# Mutational analysis of a minibinder against a sponge death domain-containing protein

The target was a death domain-containing protein from Amphimedon queenslandica, or possibly one domain of it.

Target sequence: LKQLMKIFMPSVNHYELIGIGLGVDVSDLQPLPTMTVTNLRLVFQRWMDSGQDVNWDKLIEVCQDYPEQLGKAKNTLDNLLL

Starting minibinder, 79 residues: MSEKEKAKALVKAEEEFEKLSKEEQHKVSIEELEKMLKLAQYYFQPAFYDDELGDDLYEAVINLNRAIKENKEALEAAQ

Structure prediction before any mutation:
Amino acid sequence: LKQLMKIFMPSVNHYELIGIGLGVDVSDLQPLPTMTVTNLRLVFQRWMDSGQDVNWDKLIEVCQDYPEQLGKAKNTLDNLLL
Amino acid sequence: MSEKEKAKALVKAEEEFEKLSKEEQHKVSIEELEKMLKLAQYYFQPAFYDDELGDDLYEAVINLNRAIKENKEALEAAQ
Repeated sequence: LKQLMKIFMPSVNHYELIGIGLGVDVSDLQPLPTMTVTNLRLVFQRWMDSGQDVNWDKLIEVCQDYPEQLGKAKNTLDNLLL
Repeated sequence: MSEKEKAKALVKAEEEFEKLSKEEQHKVSIEELEKMLKLAQYYFQPAFYDDELGDDLYEAVINLNRAIKENKEALEAAQ
């Protein structure tokens, strides 16, 4: 979880998009500027608890689906994994 | 190897590195840092669910990439 937060913190304002890409429920998350870090953490917690296959390839796929919003996160993933 | 033999080997290795030009020193540093990066990446991938080990390896990879970039920039400036 720590690593995921570090990777995606530059894109924290896009927590809803990240959640949609990961296939987790984001409908109850408060859309407040002060809640973005909490919301992103909830997205990852829900994903990890979801019963889905939780792996790096899925995160890469989400970043590739949203290159303009998640480009910094994709670059970090590439540096960590490749 | 005895401690005396290890110390002598380290002094010799340092002397050989210091004899290199600045350009060659940066090339050697890049090569060694890239080896360290590959090891860090190899262990990072399976540490997905280990917050503490994964966080340490995250920071190691980021720092190694920075050091490699700095040496590559210095190498270009020396050419």

The site brought together the target's N-terminal segment (L1 to I7), a largely hydrophobic central patch (W47, M48, V54, N55, W56 and L59) and its C-terminal end around N79, L80 and L81. The binder met these with helix 3, helix 4 and the loop between them.

Each round mutated the best design so far, called the incumbent. All structures and binding effects were computed rather than measured, and may be in error.

## Round 1: N65->Q

Binder N65, in helix 4, only grazed target N79 and was lengthened to glutamine. The variant scored below the starting design and was dropped. It could not be placed reliably on the target; the extra methylene may have carried the amide out of position.

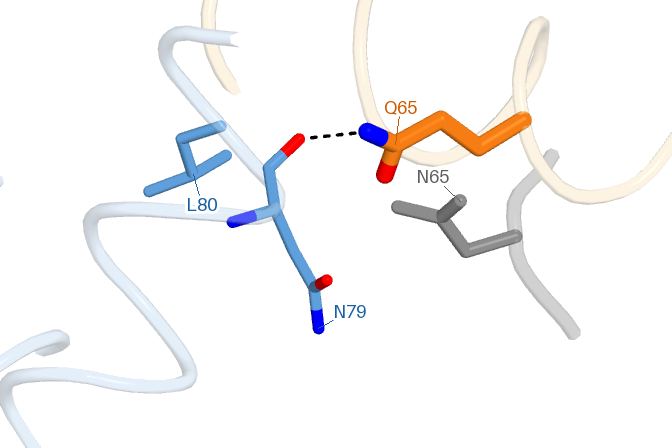
N65->Q, with the old side chain in gray, the new one in orange and target N79 and L80 in blue. In every panel, a dashed line is a polar contact in that particular model; the text counts only contacts that most of the models share.

## Round 2: Q45->K

Lysine replaced binder Q45, a helix 3 residue whose backbone hydrogen-bonded to target W56. The modelled interface improved, and the variant became the incumbent. K45 kept that bond, added one to the backbone of target L81 and lay against the same leucine. Lysine probably suited this spot because it combines a long aliphatic stem with a terminal donor.

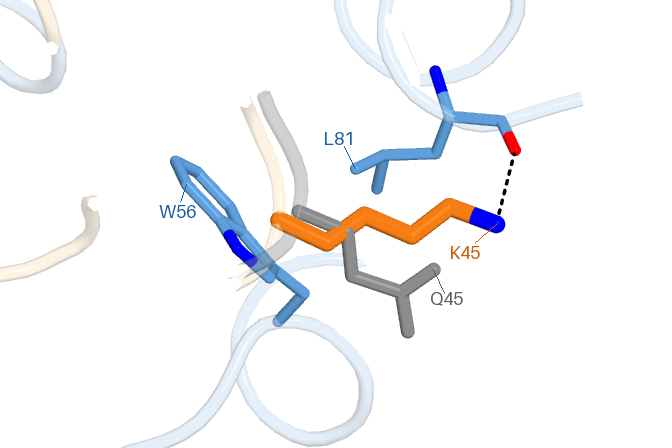
Q45->K beside target W56 and L81.

## Round 3: D51->N and Y58->N

Two residues of binder helix 4 became asparagine. D51 had hydrogen-bonded to the backbone of target L1 and K2, while Y58 had covered target Q3, K6, I7 and L80. The pair scored far below the incumbent and was discarded. No dependable binding mode emerged, and the loss of the charge, the ring or both could have been responsible.

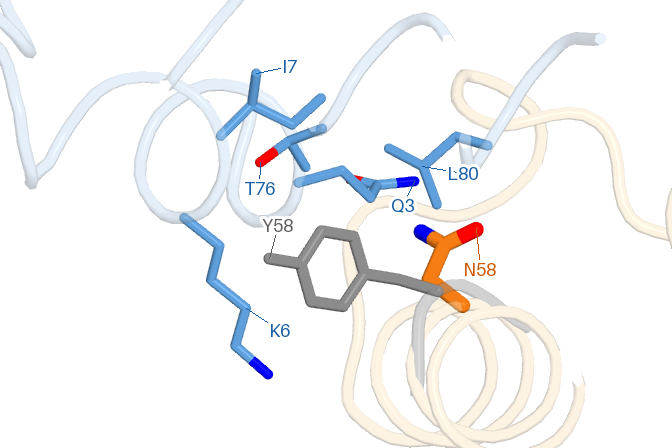
Y58->N laid onto the earlier design's pose, with target Q3, K6, I7, T76 and L80.

## Round 4: F44->L and D55->N

Binder F44, set in helix 3 against target W56, L80 and L81, became leucine. Binder D55, which reached from helix 4 to touch target K2 and form a salt bridge with K6, became asparagine. Predicted affinity fell steeply, and neither mutation was kept. The complex was poorly defined, and the cost of losing aromatic surface could not be separated from that of losing charge.

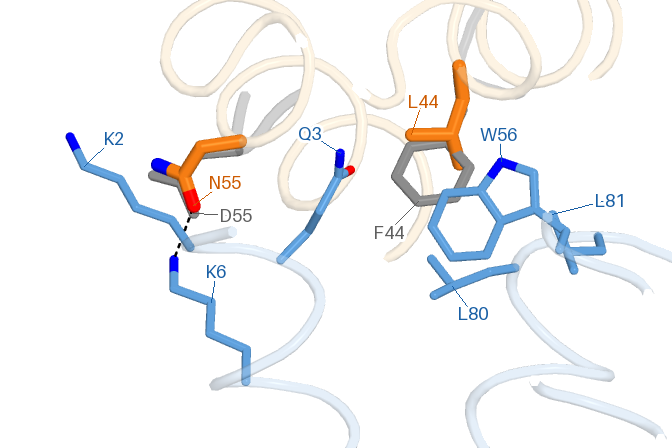
F44->L and D55->N among target K2, Q3, K6, W56, L80 and L81.

## Round 5: K45->G

Binder K45, which engaged target W56 and L81, was reduced to glycine. The variant underperformed severely in silico, so lysine stayed. Its position on the target was uncertain. Glycine offers L81 no side chain, and its flexibility may also have loosened helix 3.

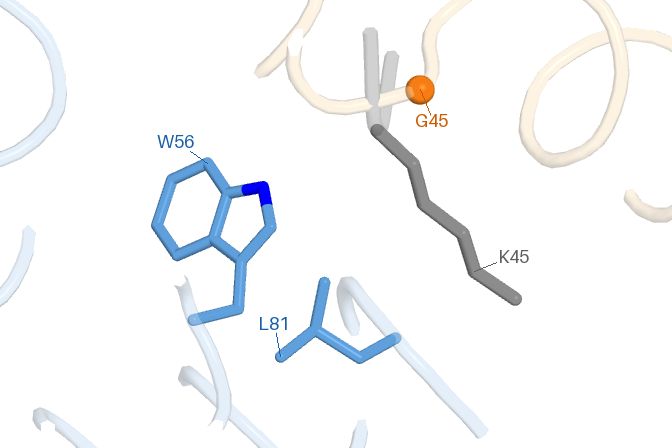
K45->G superimposed on the earlier design's pose, near target W56 and L81.

## Round 6: E59->M

In binder helix 4, methionine replaced E59, a salt-bridge partner of target K6. This was predicted to destabilize the complex greatly and was not retained. No trustworthy arrangement was obtained, but the result suggested that a negative charge near K6 mattered at this position.

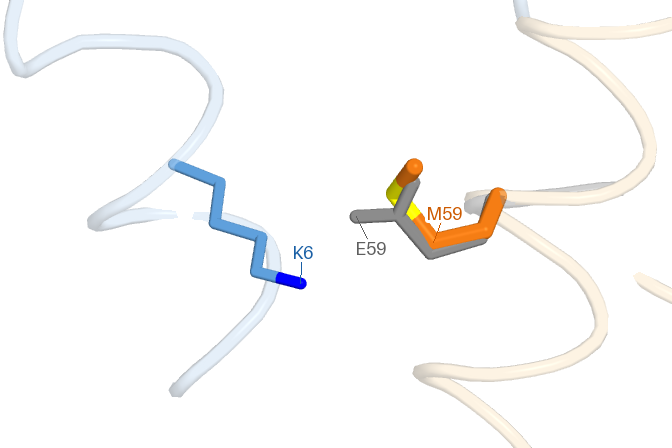
E59->M laid onto the earlier design's pose, opposite target K6.

## Round 7: D55->G

Binder D55, which touched target K2 and also paired with K6, became glycine. The variant scored about level with the incumbent, which remained in place. G55 made only glancing contact with target Q3 and K6. This salt bridge therefore seemed dispensable, casting suspicion on F44->L in round 4 without isolating it.

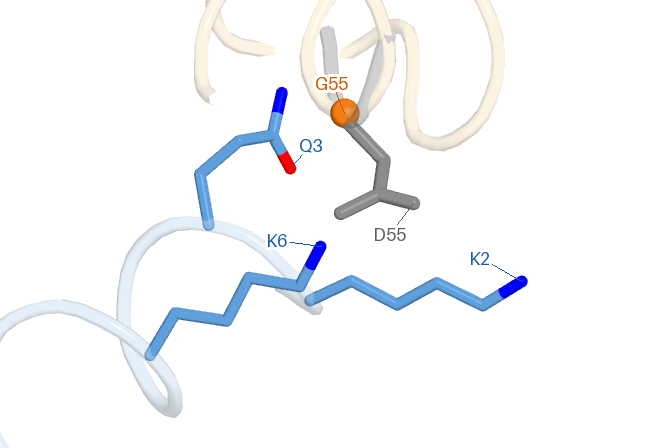
D55->G alongside target K2, Q3 and K6.

## Round 8: F48->M

Binder loop residue F48, nestled among target L4, W47, M48, V54, N55, W56 and L59, was changed to methionine. Predicted affinity rose, and the mutation was carried forward.

The methionine touched a smaller patch, target W47, N55 and W56, but its backbone hydrogen-bonded to target Q3 and the main chain of L1. Binder Q41 and Y49 also gained bonds to the backbones of target L80 and M48, respectively. A flexible, slimmer side chain may have let the loop settle more favorably.

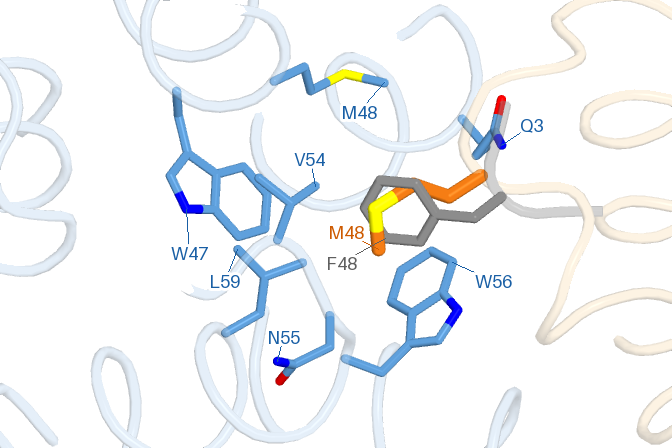
Binder F48->M amid target Q3, W47, M48, V54, N55, W56 and L59.

## Round 9: D51->Q and Y58->M

Binder D51, bonded to the backbone of target L1 and K2, became glutamine, while binder Y58, lying over target Q3, K6, I7 and L80, became methionine. The modelled interface deteriorated, and the incumbent stood.

M58 kept the tyrosine's partners, but Q51 merely brushed target L1, K2 and Q3. Binder F44 and A47 lost their contacts with target Q3, and binder M48 lost its bond to target L1 while gaining contact with V54. The hold on the target's N-terminus appeared looser, although neither mutation could be blamed alone.

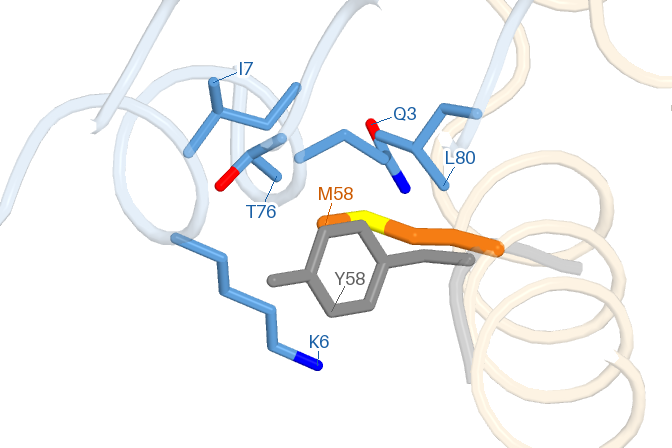
Y58->M facing target Q3, K6, I7, T76 and L80.

## Round 10: M48->Y

Tyrosine replaced binder M48, which had rested on target W47, N55 and W56 and bonded to L1 and Q3. The variant scored far below the incumbent and was set aside. It had no well-defined placement, perhaps because a rigid, hydroxyl-bearing ring was too bulky for this patch.

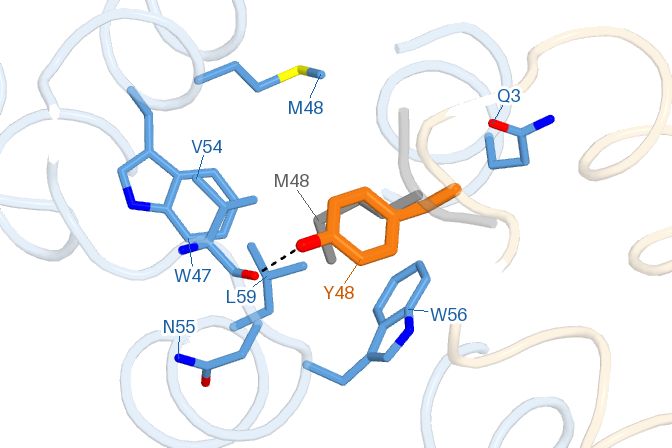
Binder M48->Y with target Q3, W47, M48, V54, N55, W56 and L59.

## Round 11: N65->H

Binder N65, by now hydrogen-bonded to the backbone of target N79, became histidine. The variant outperformed the incumbent in silico and replaced it. H65 preserved the bond and also leaned against N79, suggesting that the ring added surface while keeping a polar group in place. Elsewhere, binder M48 gained contact with target V54, while the bonds from binder Q41 to target L80 and binder M48 to target L1 disappeared.

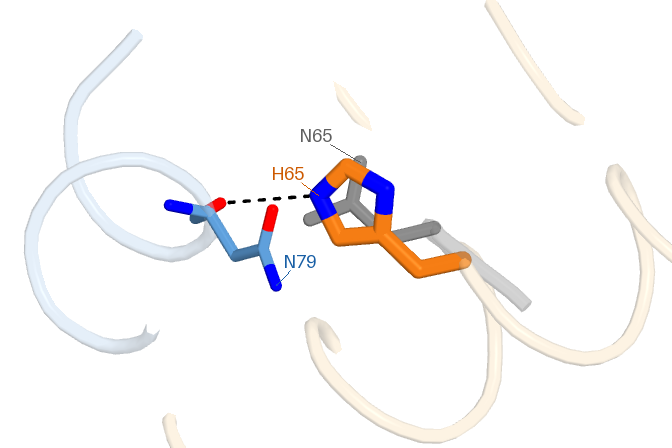
N65->H next to target N79.

## Round 12: F44->A

Binder F44, then contacting target Q3, W56, L80 and L81, was truncated to alanine. Predicted affinity dropped sharply, and phenylalanine was retained. The variant could not be positioned with confidence; a methyl group presumably left this hydrophobic cluster unfilled.

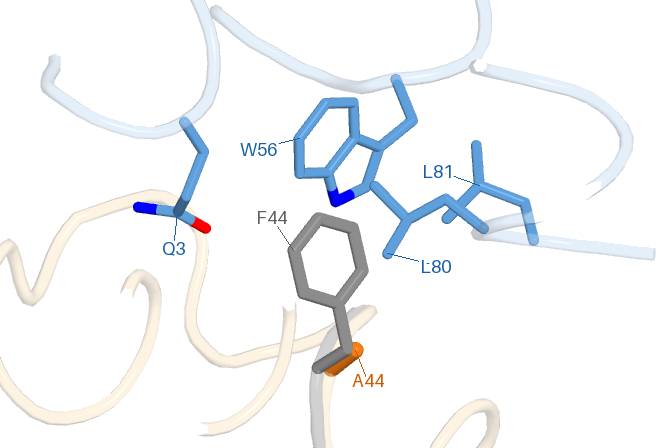
F44->A surrounded by target Q3, W56, L80 and L81.

## Round 13: Q41->K and E59->D

Binder Q41 in helix 3, which touched target L80 and bonded to the backbones of N79 and L82, became lysine. Binder E59, paired with target K6, was shortened to aspartate. The combination scored below the incumbent and was rejected. K41 kept the L80 and L82 contacts but lost the N79 bond, while D59 still reached K6. Either the missing bond or a less favorable salt-bridge geometry could have contributed.

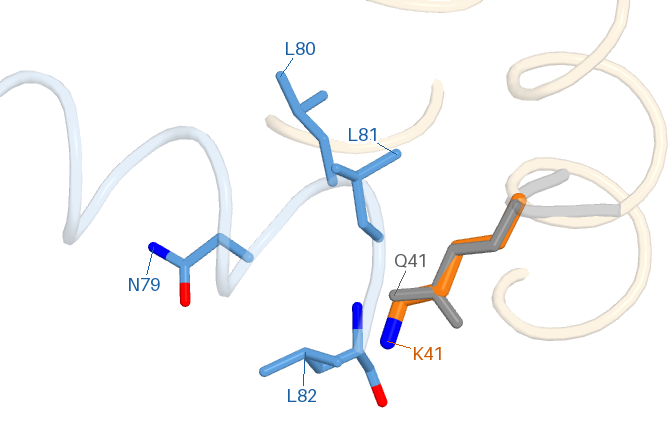
Q41->K near target N79, L80, L81 and L82.

## Round 14: H26->K and Y49->M

Binder H26, in helix 2 and without persistent target contact, became lysine. Binder loop residue Y49, which touched target M48 and V54 and bonded to the former's backbone, became methionine. The pair was predicted to stabilize the complex, and both were adopted. K26 had no lasting target partner either, and M49 kept only its packing against target M48. The contacts did not explain the gain, nor could it be assigned to one mutation.

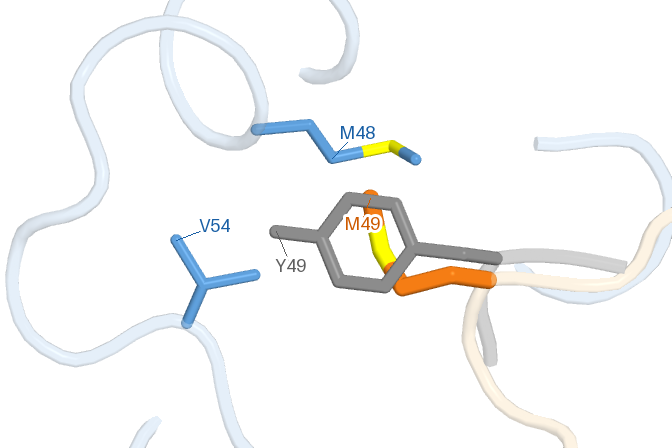
Y49->M beside target M48 and V54.

## Round 15: F44->M

Methionine took the place of binder F44 among target Q3, W56, L80 and L81. The variant underperformed by a wide margin in silico and was discarded. No reliable complex was obtained, suggesting that hydrophobicity alone could not substitute for the broad, flat ring.

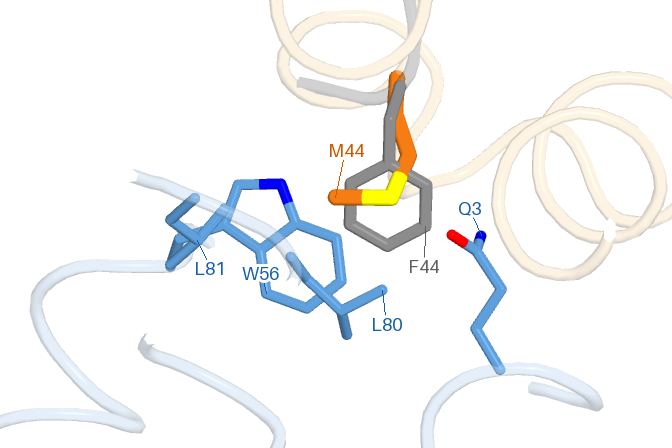
F44->M with target Q3, W56, L80 and L81.

## Round 16: H65->L

Binder H65, which both touched and hydrogen-bonded to target N79, became leucine. Predicted affinity fell, so histidine stayed. L65 still lay against N79 but could not form the bond. Together with the glutamine result, this implied a need for a precisely placed polar group.

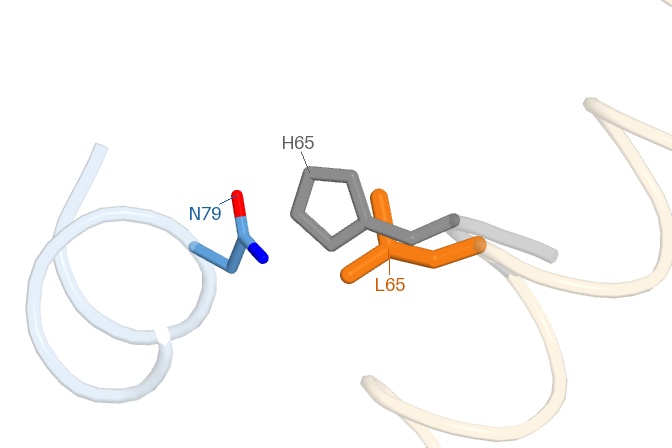
H65->L opposite target N79.

## Round 17: G54->L

Binder G54, in helix 4 and scarcely in contact with target Q3, was enlarged to leucine. The modelled interface deteriorated greatly, and glycine was kept. L54 pressed against Q3, but binder A47 lost its backbone bond to that residue, and binder D51 lost its packing against target L1 and its bond to K2. The added bulk probably displaced the target's N-terminal segment.

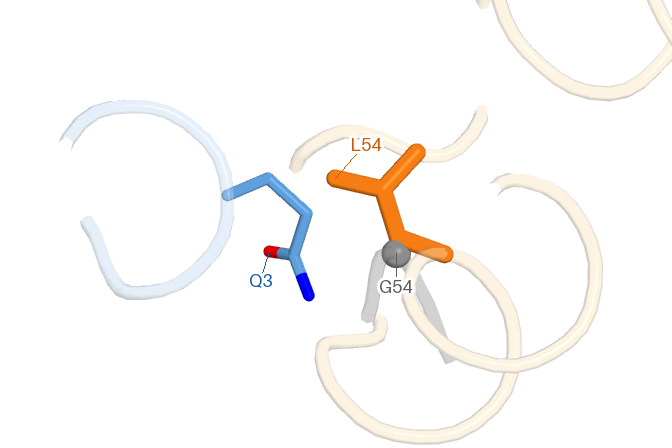
G54->L next to target Q3.

## Round 18: M48->F

Binder M48, bonded through its backbone to target Q3 and touching W47, V54, N55 and W56, was returned to phenylalanine. The reversion scored far below the incumbent and was not kept. The ring additionally reached target L4 and L59, but the Q3 bond vanished and binder Y58 lost contact with target I7. As in round 8, the seating of the loop seemed to matter more than the breadth of its hydrophobic contact.

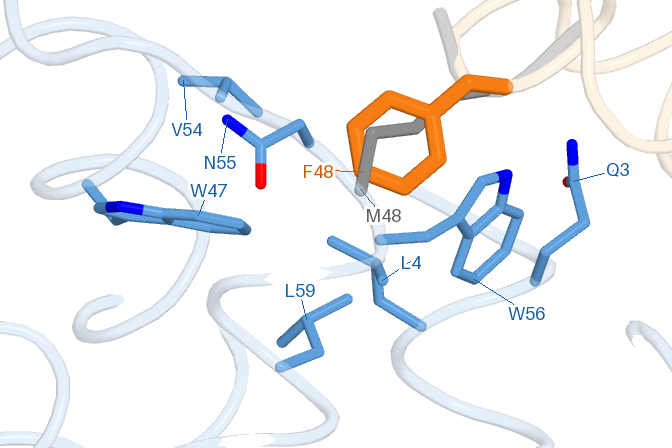
Binder M48->F among target Q3, L4, W47, V54, N55, W56 and L59.

## Round 19: F44->M and G54->T

Binder F44, against target Q3, W56, L80 and L81, became methionine, and binder G54, at the fringe of target Q3, became threonine. The pair was predicted to destabilize the complex severely, leaving the incumbent unchanged. Its binding mode was unresolved. Rounds 15 and 17 made both ring loss and crowding plausible causes, although threonine was never tested alone.

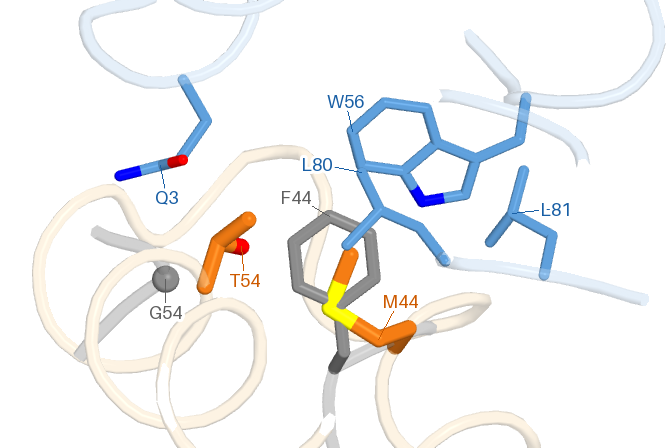
F44->M and G54->T with target Q3, W56, L80 and L81.

## The final design and what the predictions favored

The best design arose in round 14 and carried H26->K, Q45->K, F48->M, Y49->M and N65->H. It scored far above the starting design, and its interface was predicted with confidence.

Final sequence: MSEKEKAKALVKAEEEFEKLSKEEQKKVSIEELEKMLKLAQYYFKPAMMDDELGDDLYEAVINLHRAIKENKEALEAAQ

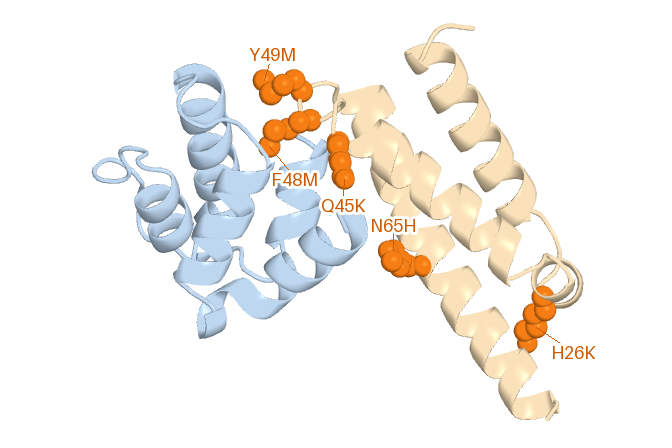
The final complex, with the target in pale blue, the binder in pale orange and side chains that differ from the start as orange spheres.

At the hydrophobic center, the predictions favored phenylalanine at binder position 44, against target W56, L80 and L81, and flexible methionine at binder position 48, against target W47, V54, N55 and W56. Along the target's C-terminal end, they favored side chains that both packed and hydrogen-bonded to its backbone, namely binder K45 and H65, and possibly Q41.

At the target's N-terminal segment, the preferred binders had glycine at 54, leaving room for target Q3, and an acid at 59 facing target K6, whereas the acid at 55 appeared optional. Binder D51 and Y58 seemed worth preserving, though they were only changed together, and the support for binder K26 and M49 was likewise joint.

The predictions argued against removing the ring at binder position 44, placing one at 48, adding bulk at 54, stripping the side chain from 45, neutralizing 59, or using glutamine or leucine at 65.